# Side-chain substitutions in an antibody Fv against a rhodanese-like domain

## The starting complex

The target is a rhodanese-like domain-containing protein from a Chloroflexota bacterium. All structures here are computational models, and the binding outcomes are predicted from them rather than measured.

Target: MIQEVDLQRAKELIGEGIPIVDVREQRDYDSAHVPGAVHIPLNDILMDTSILPEGDILFVCNVGVTSRVASEMALAAGRANVYNMSDGTKGWVAEGNPVDSA

Starting Fv: VH: QVQLVESGGGVVQPGGSLRLSCAASGFTFSLDYMHWVRQVPGKGLEWVAIIWDDGRSTYYADSVQGRFTISRDNSKKTLFLRMNSLRAEDTAVYYCAKSNFLDLGFDYWGQGTLVTVSS VL: DIQMTQSPSTLSASVGDRVTITCRASQGISIFLAWYQQKPGKAPKLLIYKATDLESGVPSRFSGSGSGTEFTLTITSLQPEDFATYYCQQGEDGFTFGQGTKVEIK

The two are predicted to dock like this:
């Protein structure tokens, strides 16, 4: 199932060690991303879902819309649980949370 | 037959408020993103806001952030837009539209309701 | 914010012509581009989604191409009902429309 999660729930999941996949274009990822996020552009996921980390995944994009596409694809590929950060990286930054850069 | 019908448009003074409604039929409303898109008569389209299928998450264009609130009532298949602190530049025809989670195109639109902000 | 620039802004054509409209994104949007047709007094109508996919009920003379930052809508053999304004829209980062391309009778 896909769970839409707010920033508080996303932080809890991250603290529990969930793999974070950032599906944005390289430029956005390099500029600022959620710490620990692995960059896998959405188009690569659409072409081959086997490149995703094993287990449950927290997907992130800018505003939570294209990461929902990735979540739907992962679920269709047989994942039991996927999480979509519905506030996105823009929400993460607007709340004042830390970011990494490449 | 998917149908979206907007209502609640009218004339309002700058600084005023207005609430738009969009009645949906012919599809499972609770399984789609819903949007507001506006168009100044004779001009181009400007996306305004999105609300997730469960109604919990929203995202707004910068031009309306903090002034407009999108909401939905899935049991009544109705989308809403509450507009506060209205400005002359908010004058437009307001459309409701839907999209699914995979292709993000707006596949169905209402016919629009006109909002005029003038003193 | 992703800016979408259409060209040309206005295009004059005759019935039977091949028409090409381009849309350029200020940064990559992958395939998340849609094309719309709008006639005066009417709501927009979706023609193409995901850059190339034809919406159900849309005539096969419409086609879309492109990915990344450059996209094209093509009408092969323009028909009288195709005189309208066309918009592109990105869905990669929020939602942004191009300024429109008006296709007029020559």
């Amino acid at each position: 199932m896909i769970q839409e999660v707010d920033l508080q729930r996303a932080k809890e999941l991250i603290g529990e060690g969930i793999p974070i996949v950032d599906v944005r274009e390289q430029r956005d990822y390099d500029s600022a991303h959620v710490p620990g996020a692995v960059h896998i552009p959405l188009n690569d996921i659409l072409m081959d879902t086997s490149i995703l980390p094993e287990g449950d995944i927290l997907f992130v994009c800018n505003v939570g819309v294209t990461s929902r596409v990735a979540s739907e694809m992962a679920l269709a590929a047989g994942r039991a649980n996927v999480y979509n950060m519905s506030d996105g990286t823009k929400g993460w930054v607007a709340e004042g949370n830390p970011v990494d850069s490449a | 037959q998917v149908q979206l019908v907007e209502s609640g448009g009218g004339v309002v003074q700058p600084g005023g408020s207005l609430r738009l409604s969009c009645a949906a039929s012919g599809f499972t409303f609770s399984l789609d993103y819903m949007h507001w898109v506006r168009q100044v008569p004779g001009k181009g389209l400007e996306w305004v806001a999105i609300i997730w299928d469960d109604g919990r998450s929203t995202y707004y264009a910068d031009s309306v952030q903090g002034r407009f609130t999108i909401s939905r009532d899935n049991s009544k298949k109705t989308l809403f837009l509450r507009m506060n602190s209205l400005r002359a530049e908010d004058t437009a025809v307001y459309y409701c539209a839907k999209s699914n989670f995979l292709d993000l195109g707006f596949d169905y639109w209402g016919q629009g309701t006109l909002v005029t902000v003038s003193s | 914010d992703i800016q979408m620039t259409q060209s040309p802004s206005t295009l004059s054509a005759s019935v039977g012509d091949r028409v090409t409209i381009t849309c350029r994104a200020s940064q990559g949007i992958s395939i998340f581009l849609a094309w719309y047709q709008q006639k005066p007094g009417k709501a927009p109508k979706l023609l193409i989604y995901k850059a190339t996919d034809l919406e159900s009920g849309v005539p096969s003379r419409f086609s879309g191409s492109g990915s990344g930052t450059e996209f094209t809508l093509t009408i092969t053999s323009l028909q009288p009902e195709d005189f309208a304004t066309y918009y592109c829209q990105q869905g990669e980062d929020g939602f942004t429309f191009g300024q429109g391309t008006k296709v007029e009778i020559k």

Heavy- and light-chain residues carry the prefixes H: and L:, and target residues have none. Numbering is sequential along each chain.

The Fv sits over a target helix bearing V65, R68, V69 and E72. On one side, CDR-H2 reaches E4, V63 and S86, while CDR-H3 rests on the helix itself. On the other, CDR-L1 meets L42 and CDR-L3 approaches E25, N62 and K90. Each candidate is made from, and compared with, the baseline, meaning the best design so far.

## The central helix and its flanks

H:L104R replaces a CDR-H3 leucine that rests against V65. The predicted interaction with the target suffers severely, and no reliable binding mode emerges. A long, charged side chain is probably costly to bury against this nonpolar surface.

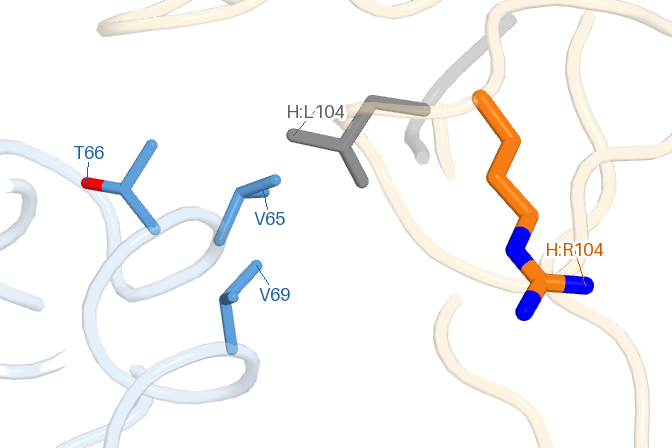
H:L104R near V65, T66 and V69, overlaid on the earlier pose, with the old side chain gray, the new one orange and target residues blue. In every panel, a dashed line is a polar contact in that particular model; the text follows the consensus of the predictions, so the two can differ.

L:I31M alters a CDR-L1 residue that only grazes L46. The substitution reduces predicted affinity. Methionine makes fuller contact with L46, so the contacts do not explain the loss.

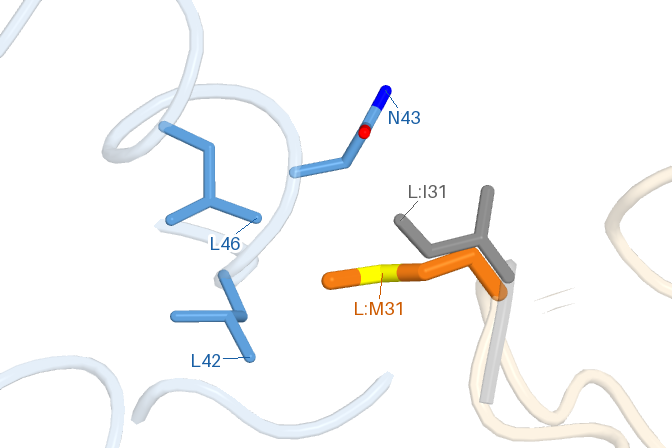
L:I31M beside L42, N43 and L46.

H:D53S+L:Q27E+L:S30A+L:F32I changes both chains. H:D53 forms a salt bridge with R68, L:F32 lies against L42 and V69, and L:Q27 and L:S30 skim the target. The likely result is a large loss in affinity. The model cannot place this Fv convincingly. Losing the salt bridge or the aromatic ring could be responsible, but the effects cannot be separated.

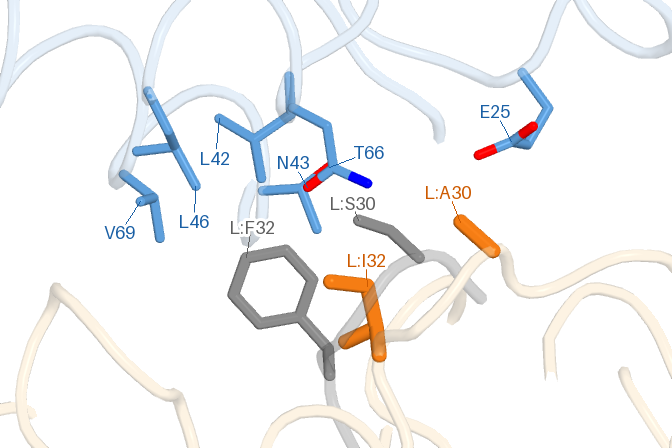
L:F32I and L:S30A near E25, L42, N43, L46 and V69.

H:Y59I replaces the CDR-H2 tyrosine that covers V63. The variant's computed affinity decreases. Isoleucine still reaches V63, but H:W52 loses its packing with E4 and S86 and meets R68 instead, suggesting that tyrosine helps position the loop.

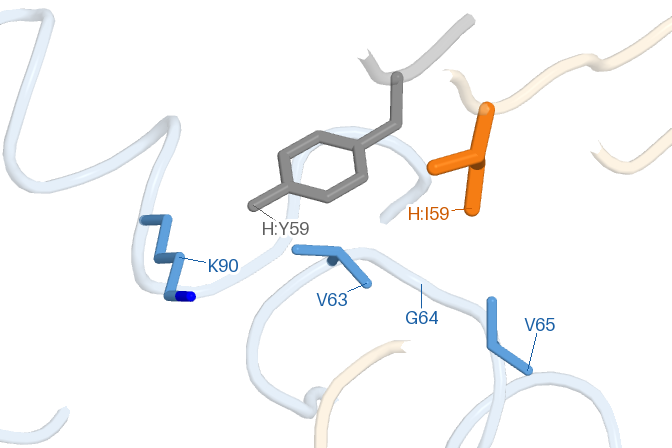
H:Y59I with V63, G64, V65 and K90.

H:L102V shortens a CDR-H3 side chain lying against E72. With it in place, the Fv is expected to bind about as well as before. Valine keeps the contact, so leucine's extra reach seems dispensable. The baseline retains leucine.

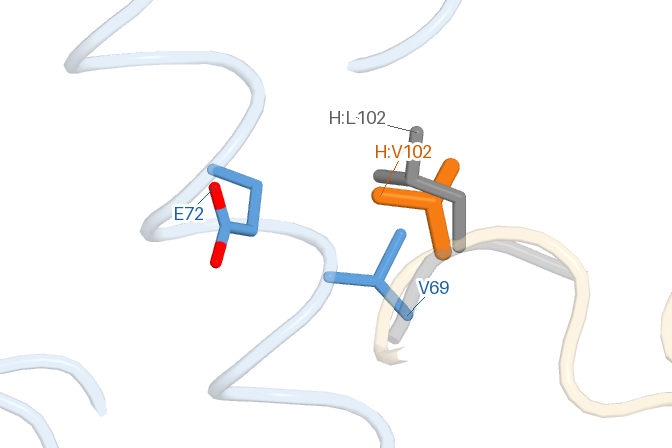
H:L102V next to V69 and E72.

## The polar contacts and their neighbors

L:D93R reverses the charge of a CDR-L3 aspartate that hydrogen-bonds to N62 and pairs with K90. Predicted binding strength is far below the baseline's, and the complex has no dependable pose. Arginine would plausibly replace attraction to K90 with repulsion.

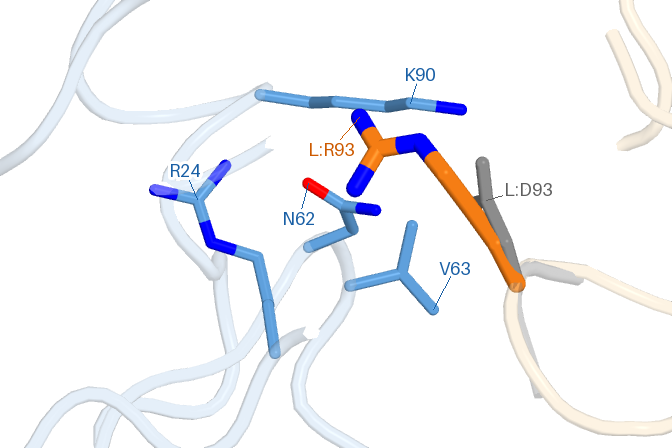
L:D93R superimposed on the earlier pose, near R24, N62 and K90.

H:Y59H puts a smaller, more polar ring at the position covering V63. The modeled interaction suffers. The V63 contact survives, but H:W52 again loses its packing with E4 and S86, along with its hydrogen bond to E4. As with isoleucine, touching V63 appears insufficient without tyrosine's size and shape.

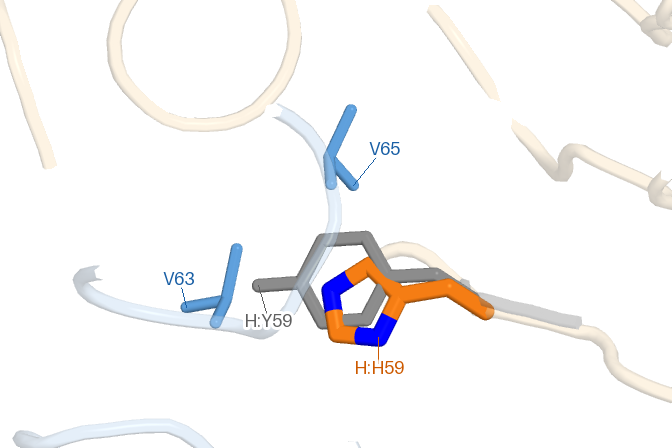
H:Y59H near V63 and V65, with the old binder overlaid on the new pose.

H:D53A removes the carboxylate that pairs with R68 but also lies close to the like-charged E4. The substitution sharply reduces predicted affinity, leaving no credible docking arrangement. Made alone, it suggests that the salt bridge outweighs any repulsion from E4.

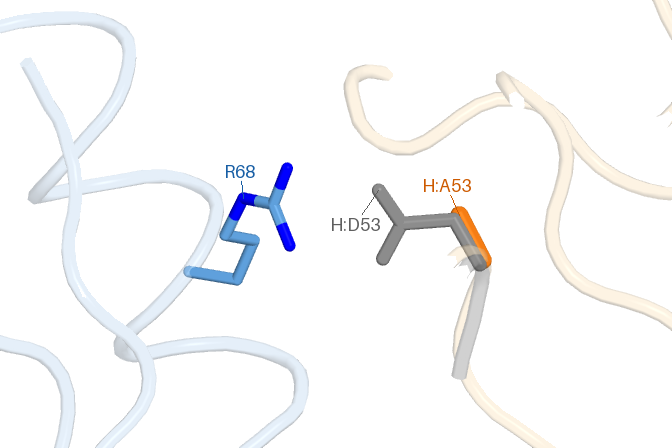
H:D53A facing R68, superimposed on the earlier pose.

## The heavy-chain face around R68

H:Y33F removes the hydroxyl from a CDR-H1 ring that lightly brushes G64, V65 and R68. The prediction is a large gain in affinity, and this candidate becomes the baseline. Phenylalanine settles against V65 and R68, while the light chain gains contacts with E25, N43 and L46. Without a polar tip to accommodate, the ring may let the whole Fv seat more closely.

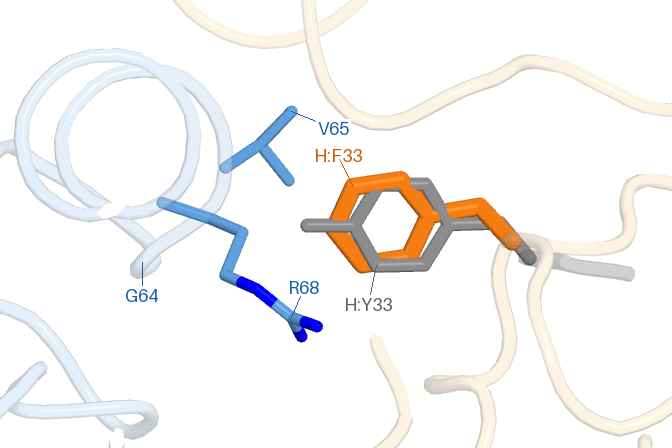
H:Y33F beside G64, V65 and R68.

H:F101L replaces a CDR-H3 ring lying against R68 and E72. The variant's predicted affinity increases, and the substitution is carried forward. Leucine keeps R68 and trades E72 for V69, a more natural partner for an aliphatic side chain, which may explain the gain. L:Q27 also acquires a hydrogen bond to D28, although H:F33 loses its packing with V65.

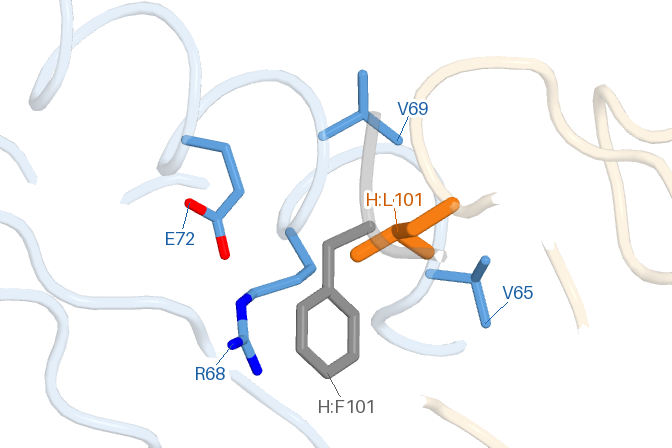
H:F101L along V65, R68, V69 and E72.

H:F33W+H:D53E+H:D54T+L:F32S alters both residues 33 and 53, which meet R68, as well as H:D54 near E4 and the L:F32 ring, now against L42, N43 and L46. With these in place, the Fv is expected to bind much worse. No trustworthy pose is found. Crowding around R68 and loss of nonpolar cover over L42 are both possible causes.

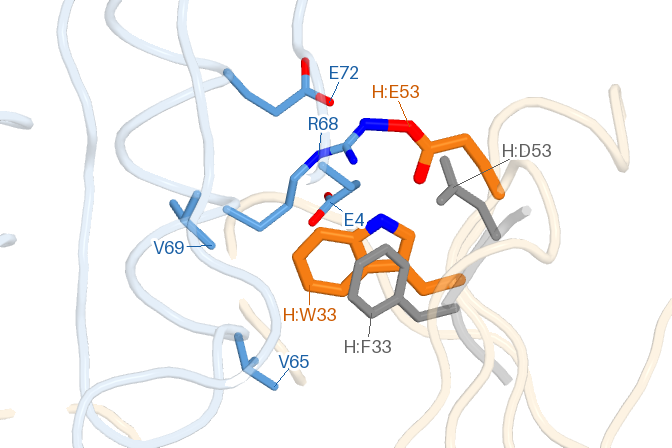
H:F33W and H:D53E near E4, V65, R68, V69 and E72.

H:F33Q+H:D54H+L:Q27K+L:F32W changes the rings facing R68 and L42, the aspartate grazing E4, and the glutamine bonded to D28. Computed binding strength is far lower than the baseline's. H:Q33 hardly reaches R68, L:K27 forfeits the D28 bond, and L:W32 contacts L42, L46 and T66. New hydrogen bonds, including one from H:H54 to S86, apparently do not compensate, though no single substitution can be blamed.

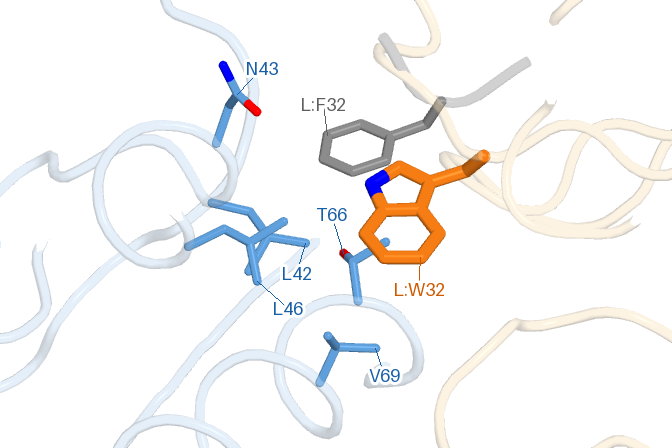
L:F32W among L42, N43, L46, T66 and V69.

## CDR-L3 and the surrounding loops

L:G91L adds a side chain where glycine has only marginal contact with T66. The predicted interaction suffers greatly. Leucine engages T66 no better, while H:L101 loses R68 and V69, and L:E92 loses a hydrogen bond to the E25 backbone. The added bulk may displace neighboring loops, or CDR-L3 may need glycine's flexibility.

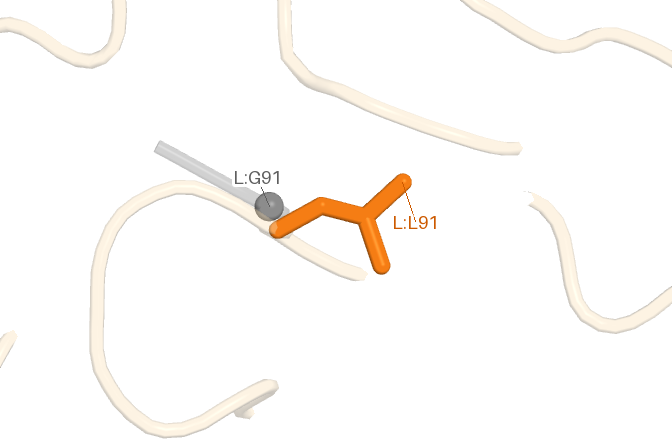
L:G91L, with no target residue close enough to be drawn.

H:D32Y+H:S99F+H:N100Q+L:E92Y changes three heavy-chain residues with no persistent target contact, plus a glutamate that bonds to the E25 backbone but sits near the negative charges of E25 and D28. The combination enhances predicted affinity and becomes the baseline. L:Y92 keeps the backbone bond, hydrogen-bonds to D28 and lies against R24, E25 and D28. H:F99 reaches V65, while H:Y32 and H:Q100 stay out of contact. Relief of charge repulsion and added nonpolar packing may both contribute, but neither is isolated.

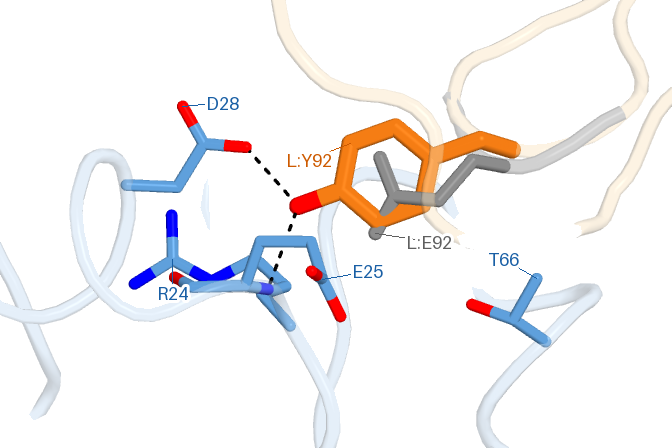
L:E92Y with R24, E25, D28 and T66.

H:D54H+L:S30Y+L:F32R+L:D93W affects residues near E4, against E25, over L42 and L46, and paired with N62 and K90, respectively. A large loss in affinity is the likely outcome. The model finds no convincing complex. Removing the K90 salt bridge and placing a charge over the leucines are both plausible liabilities.

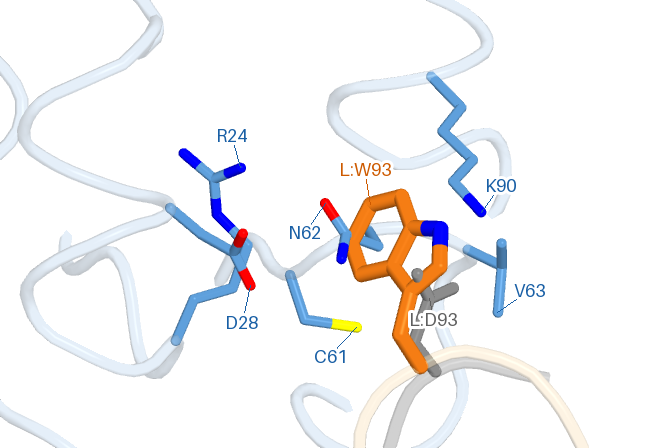
L:D93W overlaid on the earlier pose, near R24, D28, N62 and K90.

H:L102I+H:L104F+L:I31M+L:D93N replaces a leucine skimming V69 and E72, another against T66 and V69, the isoleucine touching N43, and the aspartate paired with K90. The variant's predicted affinity decreases steeply. H:F104 extends to L42, but H:F99 loses V65 and L:F32 loses N43 and L46. L:N93 still touches N62, without the hydrogen bond or the K90 salt bridge. This fits a need for aspartate, although the other substitutions may share responsibility.

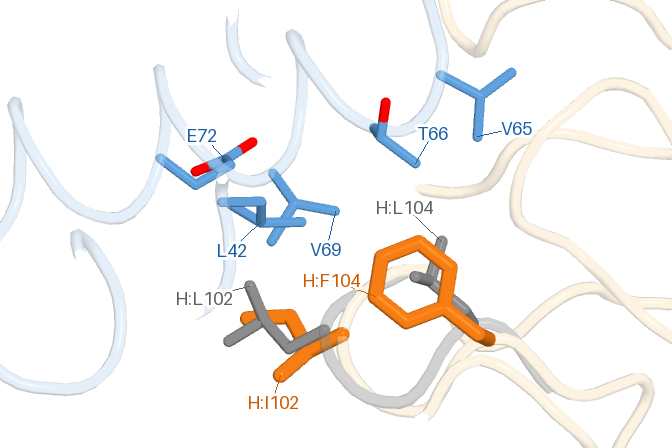
H:L104F and H:L102I near L42, V65, T66, V69 and E72.

H:F33Y+H:F99S+H:Q100D+L:Y92E returns the rings facing R68, V65 and the E25/D28 patch to their starting residues, and makes the noncontacting H:Q100 acidic. With these in place, the Fv is expected to bind far worse. H:S99 lacks the V65 contact, and L:E92 again faces like charges. H:Y33 gains a hydrogen bond to E4 and touches V65 and R68, evidently without offsetting the rest. The result supports the earlier substitutions only as a group.

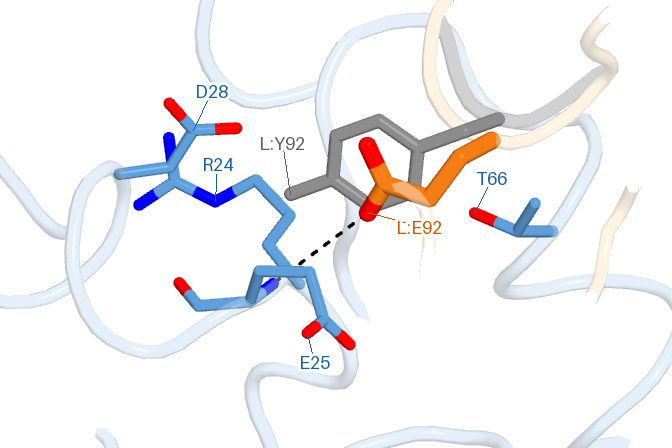
L:Y92E beside R24, E25, D28 and T66.

L:I31G removes a CDR-L1 side chain that now rests against N43. Predicted binding strength is roughly level with the baseline, which is retained. Glycine makes no lasting contact and L:F32 loses L46, but L:S30 forms hydrogen bonds to E25 and N43. These changes may cancel. Together with L:I31M, this suggests that side-chain contact at this position contributes little.

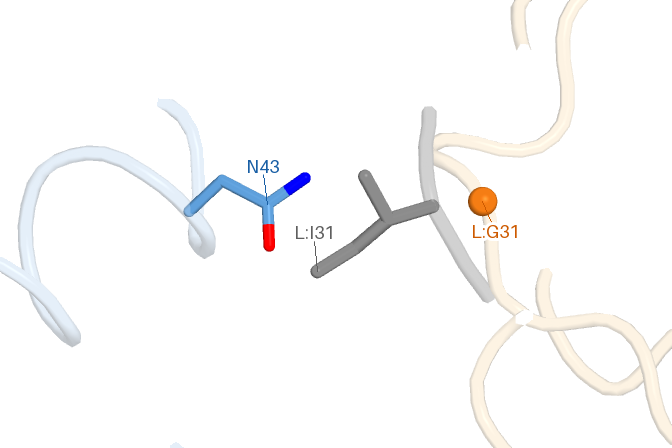
L:I31G near N43.

## The resulting interface

The best design overall carries H:D32Y+H:Y33F+H:S99F+H:N100Q+H:F101L+L:E92Y. It is predicted to bind far better than the starting Fv, and its interface is modeled with confidence.

Final Fv: VH: QVQLVESGGGVVQPGGSLRLSCAASGFTFSLYFMHWVRQVPGKGLEWVAIIWDDGRSTYYADSVQGRFTISRDNSKKTLFLRMNSLRAEDTAVYYCAKFQLLDLGFDYWGQGTLVTVSS VL: DIQMTQSPSTLSASVGDRVTITCRASQGISIFLAWYQQKPGKAPKLLIYKATDLESGVPSRFSGSGSGTEFTLTITSLQPEDFATYYCQQGYDGFTFGQGTKVEIK

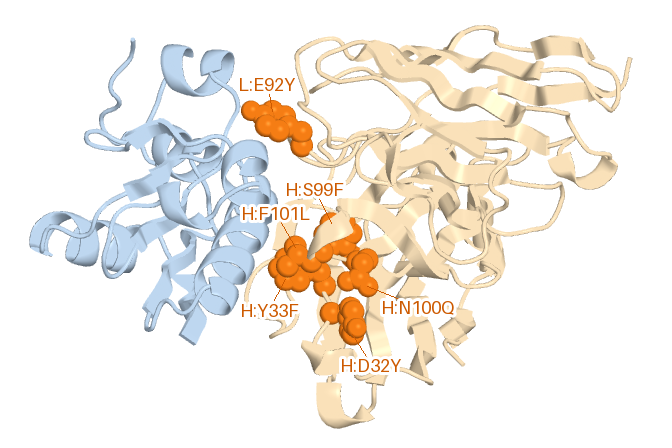
The final complex, with the target pale blue, the binder pale orange and side chains that differ from the start as orange spheres.

The predictions favor nonpolar side chains over the central helix: phenylalanine at H:33 against R68, leucine at H:101 against R68 and V69, and leucine at H:104 by T66 and V69. Aspartates at H:53 and L:93 flank this core, pairing with R68 and with K90 and N62. Every candidate that replaces either one fares much worse in the models.

Tyrosine is preferred at H:59 over V63, apparently helping H:W52 stay against E4 and S86. Evidence from combined substitutions also favors a neutral, hydrogen-bonding aromatic at L:92 facing E25 and D28, phenylalanine at H:99 over V65, and phenylalanine at L:32 over L42 and L46. H:102 tolerates valine and L:31 tolerates glycine, though methionine at L:31 is disfavored.

The models argue against a positive charge at H:104 or L:93, bulk at L:91, and probably an acid facing E25 and D28. They also show that an added contact is no assurance of stronger predicted binding, particularly when neighboring contacts are lost.